# Pairing a strand with a caspase p20 domain

An open β-strand edge poses a double chemical problem. Its backbone needs hydrogen-bond partners, while the greasy side chains around it need cover from water. Here a 93-residue minibinder meets such a site on a caspase family p20 domain-containing protein from Euarchontoglires.

Target sequence: IKSLEPKIIHGSKSVDSGISLDDSYKMDYPEMGLCIIINNKNFHKSTRMTSRSGTDVDAANLRETFINLKYEVRNKNDLTREEIVELMRNVSGEDHSKRRSFVCVLLSHSEEGISFGTNGPVDLKKITRIPRGSLPYPLQLFHQMLSLQ

Starting binder: EELEDKITVLINIPISEDFSEEEKEEAIELLKEIFKRVFRIRRKSDDDDEEEEIESVLDAFAGFDPNAIPIITIDSDGNASVRLIPRNDKDKQ

Here is the predicted structure of the unmutated complex.
Amino acid sequence: IKSLEPKIIHGSKSVDSGISLDDSYKMDYPEMGLCIIINNKNFHKSTRMTSRSGTDVDAANLRETFINLKYEVRNKNDLTREEIVELMRNVSGEDHSKRRSFVCVLLSHSEEGISFGTNGPVDLKKITRIPRGSLPYPLQLFHQMLSLQ
Amino acid sequence: EELEDKITVLINIPISEDFSEEEKEEAIELLKEIFKRVFRIRRKSDDDDEEEEIESVLDAFAGFDPNAIPIITIDSDGNASVRLIPRNDKDKQ
Repeated sequence: IKSLEPKIIHGSKSVDSGISLDDSYKMDYPEMGLCIIINNKNFHKSTRMTSRSGTDVDAANLRETFINLKYEVRNKNDLTREEIVELMRNVSGEDHSKRRSFVCVLLSHSEEGISFGTNGPVDLKKITRIPRGSLPYPLQLFHQMLSLQ
Repeated sequence: EELEDKITVLINIPISEDFSEEEKEEAIELLKEIFKRVFRIRRKSDDDDEEEEIESVLDAFAGFDPNAIPIITIDSDGNASVRLIPRNDKDKQ
């Protein structure tokens, strides 16, 4: 007989009355975390940067990719440099204690160490205030989560 | 048209000095899986050689600095690069 296996919490509500779930077997592992997708397609005229046709396809494909990796995906469109920094600040202030990781995707014009808001450049070092994650998943649970794709 | 159209991916998978080797391996495997999937976004090929190249690039991160944040960029031709930037976290170990 195998040792205790982790149990995956089903999304169903209680299916019977009078019988409680055994809380001693609940999985207390972190969620994969947030994936923020910043999709900058249209830029202010003052920047003279051209519109990025095709970025909507990339954004959709990346959204599907990270949903399949069990991330909580949030898509944002056409953010200024200030909005990007503010978004990252706000996200870093959330409670990440049950989140294993964090991903931020920027679809934009870029240079070495820089990605562009719709109105100008953002230094990537300024958006590295990365939310703290929680404890790592056990390897067995991690592989089980990936195999459900 | 400028060739500055990039996908930039910042990935934070926290690693502590107190992690077991298995826990550190888990973090590296997640990073590799993310990289493989992002790498394919702008590629139409299912070439097995490309997957080996991806793993070779990621194996260069053996001994990955837990105080660094990997940034992956994919250009318009599907060429990938990875760089490491320091975490701005006073609690790093």

Every structure and outcome here is computed, and none is measured.

The binder lays its first strand along target residues Phe102 to Ser110 and rests its first helix against the target helix bearing Leu62 and Phe66. Each mutant is compared with the parent, the best design so far.

## The first strand and its flanks

Problem: What do E4Y in the first strand, L30M in the first helix and R42Q in the following loop do?

Solution: They bring a large predicted loss. Gln42 gives up arginine's salt bridge to target Asp58, although binder Lys44 picks one up. Tyr4 packs against target Ser110 but no longer pairs with its backbone, bonding to His109 instead. Met30 keeps leucine's contacts with target Met32 and Phe142 and adds Arg100. The lost polar links may be the cost, but no mutation is isolated.

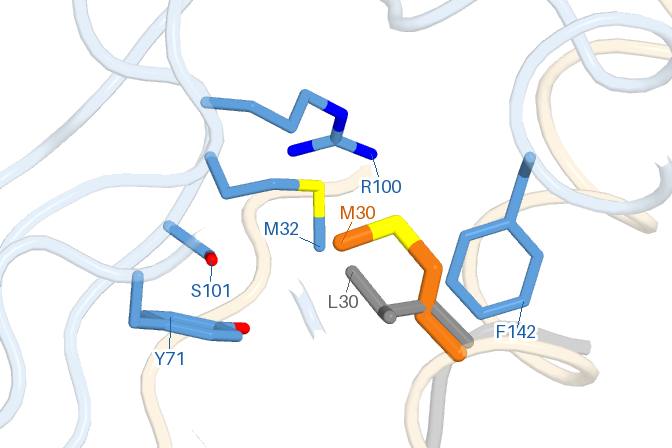
L30M near target Met32, Arg100 and Phe142, with the old side chain gray, the new one orange and target residues blue. Dashes in these pictures mark polar contacts in a single prediction; the text counts only contacts that most of the models share.

Problem: How does the binder fare with P14L, after the first strand, and R83F, in the third?

Solution: It is expected to be a far weaker binder, and it cannot be placed reliably on the target. In the parent, Pro14 touches target Gly133 and bonds through its backbone to Arg100, while binder Arg83 pairs with target Glu112. Losing proline's rigidity or exposing a phenyl ring could each be responsible.

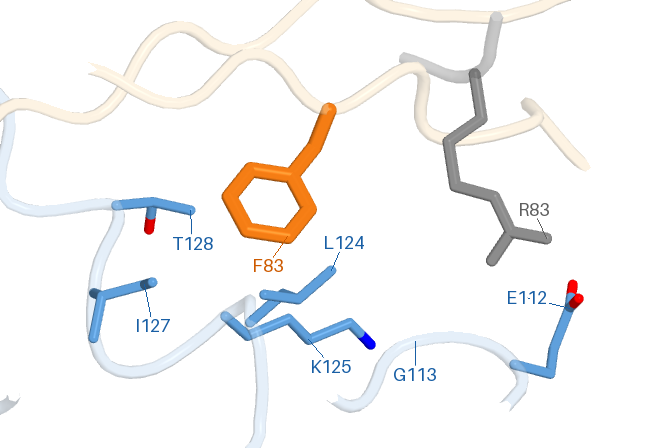
R83F, overlaid on the parent's pose, near target Glu112, Leu124 and Lys125.

Problem: What comes of E1G at the tip, L10I in the first strand and V57K in the second helix?

Solution: A predicted gain makes this mutant the new parent. Ile10 keeps the backbone bond to target Cys104, while its side chain moves from that cysteine to Leu106, Ile127 and Thr128. Isoleucine's β-branched shape suits strands and may fit this hydrophobic patch better. Binder positions 1 and 57 make no lasting target contact, though they could contribute indirectly.

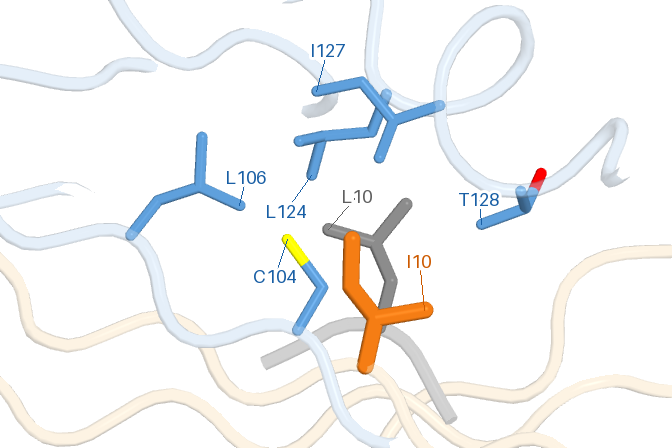
L10I among target Cys104, Leu106, Ile127 and Thr128.

Problem: How does the first strand respond to T8Y, V9M and N12A?

Solution: The combination is predicted to be harmful. Tyr8 adds a contact with target Ser110, Met9 adds Phe66, and Ala12 trades Ile130 for Phe142. However, the binder shifts and its Lys6 loses the backbone bond to target Ser108. Extra bulk plausibly disturbs the strand pairing.

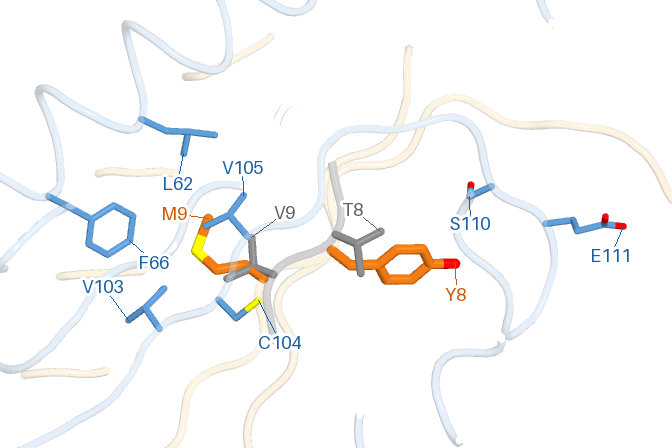
T8Y and V9M with target Phe66, Val105 and Ser110.

Problem: What about E2L near the tip, I7Q in the first strand and E33D in the first helix?

Solution: Expect a much weaker binder. Ile7 lies against target Asp58, Leu62 and Leu107, whereas Gln7 retains only Leu107 and the binder moves. Binder positions 2 and 33 only graze the target before and after, so a polar amide in a largely greasy pocket is the likeliest cause.

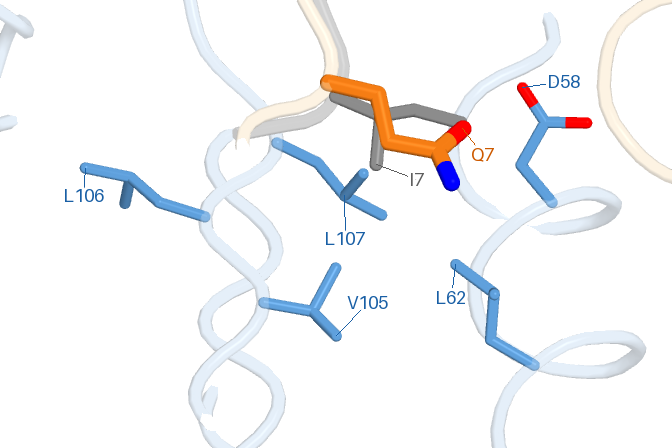
I7Q beside target Asp58, Leu62 and Leu107.

## The loops and strand ends

Problem: Do L3Y in the opening loop and E26Q in the first helix matter?

Solution: They are predicted to be harmless, and the parent stays. Tyr3 keeps target Met49 but exchanges Glu111 and Phe116 for His109. Gln26 replaces a salt bridge to target Arg100 with a hydrogen bond. These trades may roughly balance.

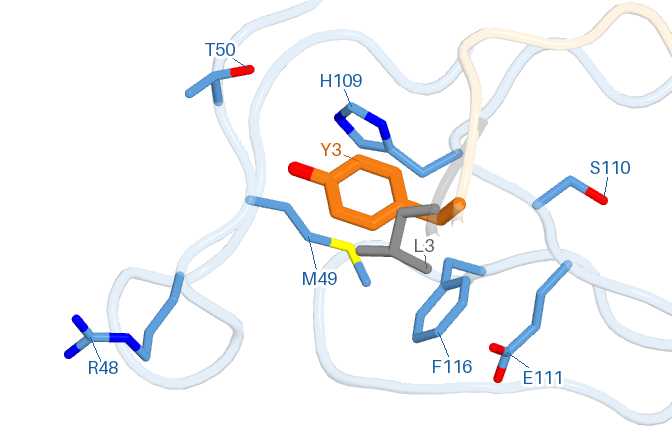
L3Y near target Met49, His109, Glu111 and Phe116.

Problem: What follows from the loop mutations S16P and R87K?

Solution: Predicted binding holds level, and neither is kept. Position 16 has no stable target partner as serine or proline, and Lys87 merely brushes target Arg129, so the interface hardly changes.

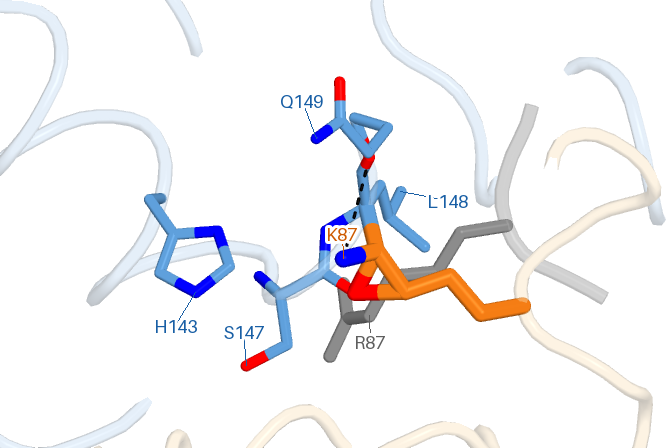
R87K with target His143, Ser147, Leu148 and Gln149.

Problem: And if L3I is combined with E26A and R83M?

Solution: No real change is predicted, so the parent stands. Ile3 still covers target Met49 and Phe116. Ala26 and Met83 abandon the salt bridges to target Arg100 and Glu112, which suggests that neither bridge is essential. Water competes well for charged groups at a protein's surface.

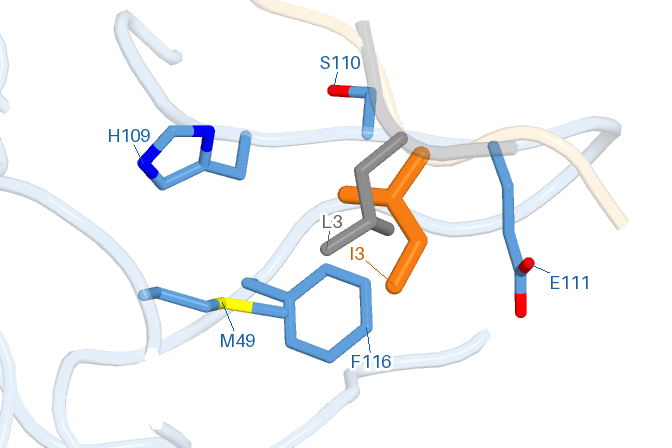
L3I beside target Met49, His109 and Phe116.

Problem: How do E4D and K6V in the first strand perform alongside E26Q?

Solution: The set is predicted to be neutral and is left behind. Asp4 and Val6 preserve the backbone bonds to target Ser110 and Ser108, links that need no particular side chain. Gln26 leaves target Arg100 for Leu139, Phe142 and a hydrogen bond with His143.

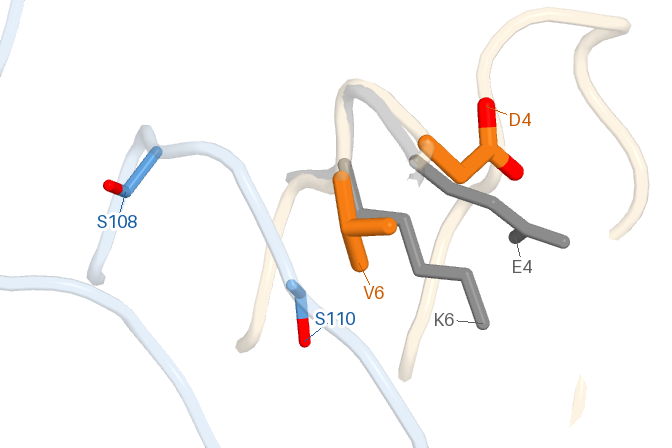
K6V and E4D opposite target Ser108 and Ser110.

Problem: What is the effect of I13N and N88D, both in loops?

Solution: Binding is expected to match the parent's, which remains in place. Asn13 swaps packing against target Ser101 for a hydrogen bond to Arg100, apparently a fair exchange at a polar spot. Asp88 loses only a glancing contact with target Arg129.

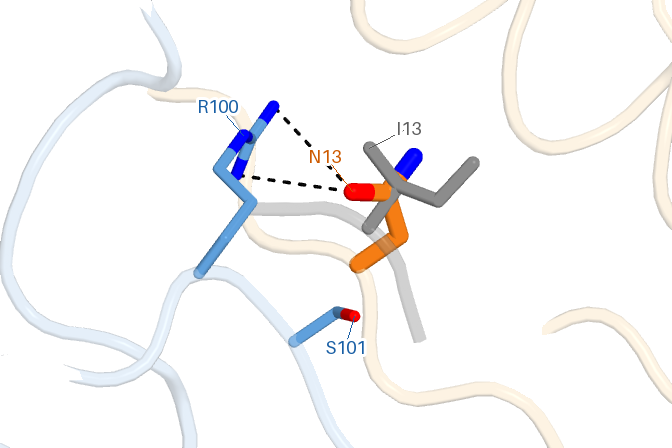
I13N next to target Arg100 and Ser101.

Problem: Where do N12H, at the first strand's end, and R83T lead?

Solution: To a predicted tie, with the parent retained. The binder shifts, yet His12 holds the backbone bond to target Phe102 and leans on that residue instead of Ile130. Thr83 drops the bridge to target Glu112, again without evident net cost.

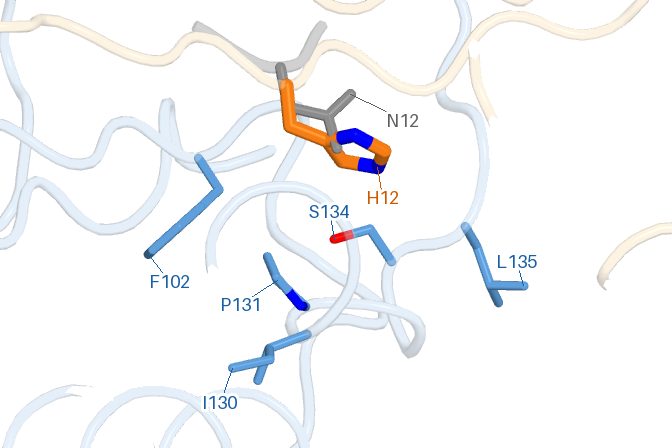
N12H near target Phe102, Ile130 and Pro131.

## Across the sheet and the helix face

Problem: What happens with V9Y in mid-strand and R37L in the first helix?

Solution: The predicted loss is large. Tyr9 keeps target Val105 and reaches Leu62, but Leu37 loses arginine's contact with target Thr65, and binder Ile41 parts from target Asn61. The ring may wedge the helices apart, although R37L could also be to blame.

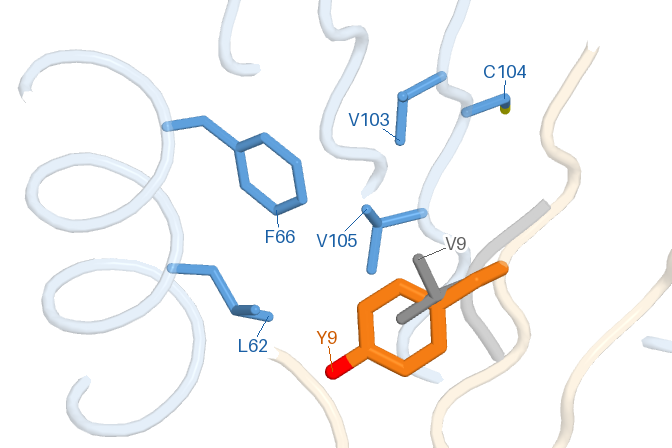
V9Y among target Leu62, Phe66 and Val105.

Problem: Do G1R, E4S and R83K alter the picture?

Solution: The trio is predicted to be harmless but is not adopted. Ser4 adds a side-chain hydrogen bond to target Ser110, Lys83 maintains the bridge to Glu112, and Arg1 skims Glu111. The new bond may simply replace one with water.

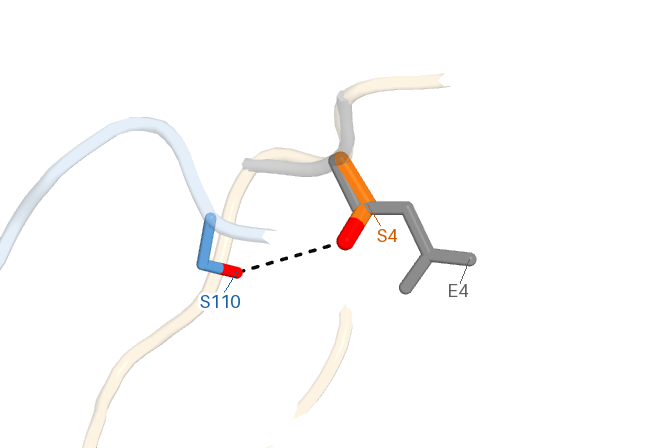
E4S beside target Ser110.

Problem: What do E2D near the tip and I85E in the third strand contribute?

Solution: Predicted binding is about the same, and the parent carries on. Asp2 loses faint contacts with target Ser110 and Glu111, while position 85 grazes target Lys125 instead of Thr128. Both seem peripheral. Binder Ile10 and Arg83 also let go of target Leu106 and Glu112, with no apparent penalty.

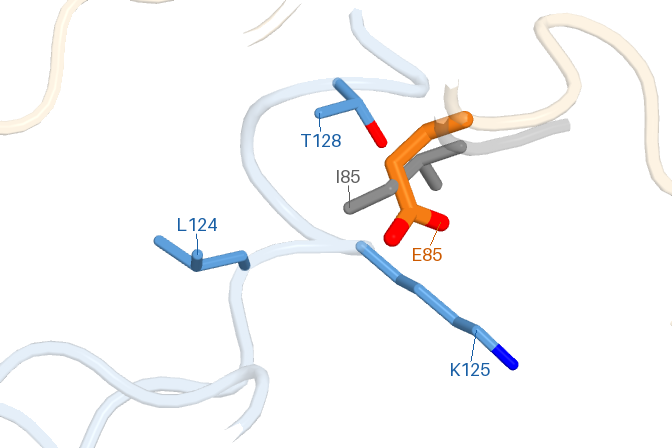
I85E with target Leu124, Lys125 and Thr128.

Problem: How does S16A in a loop work out with R83E in the third strand?

Solution: This mutant is expected to be a stronger binder and becomes the parent. Neither new residue holds a target contact, and the bridge from binder Arg83 to target Glu112 disappears. The contacts do not explain the gain, and neither mutation can be credited alone.

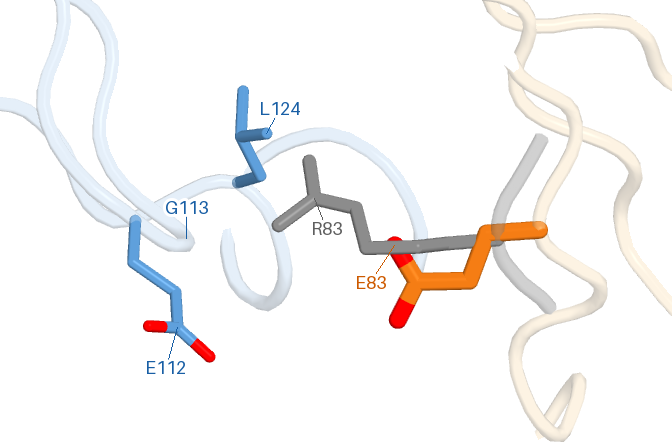
R83E near target Glu112, Gly113 and Leu124.

## The interface as a whole

The best design carries E1G, L10I, S16A, V57K and R83E. It is predicted to bind better than the start, with a confidently modelled interface.

Final binder: GELEDKITVIINIPIAEDFSEEEKEEAIELLKEIFKRVFRIRRKSDDDDEEEEIESKLDAFAGFDPNAIPIITIDSDGNASVELIPRNDKDKQ

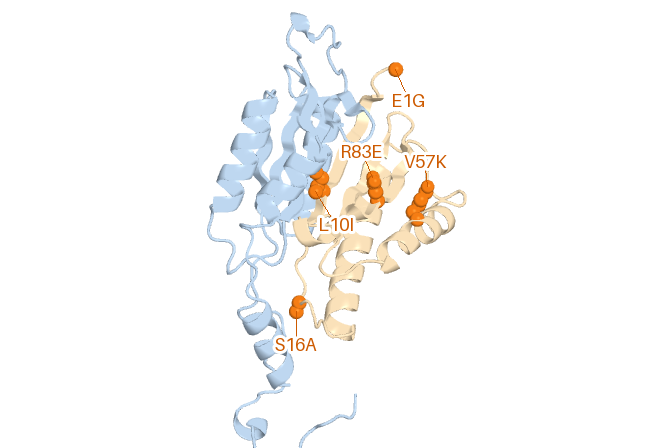
The final complex, with the target pale blue, the binder pale orange and side chains that differ from the start as orange spheres.

The predictions favor a strand whose positions 4, 6, 8, 10 and 12 pair with the backbone of target Ser110, Ser108, Leu106, Cys104 and Phe102. Its middle does best with compact, β-branched side chains: Thr8 and the hydrophobic Ile7, Val9 and Ile10. On the binder's helix, Leu30, Ile34, Val38 and Ile41 supply greasy cover, Arg37 lies across target Thr65 and Leu69, and nearby Arg42 pairs with target Asp58.

Binder position 3 accepts several hydrophobic shapes, and the salt bridges from positions 26 and 83 look dispensable. Because mutations come in groups, the cautions are inferences: the predictions argue against bulk at 8 and 9, a polar residue at 7, broken backbone pairing, and casual replacement of Pro14, Arg37 or Arg42.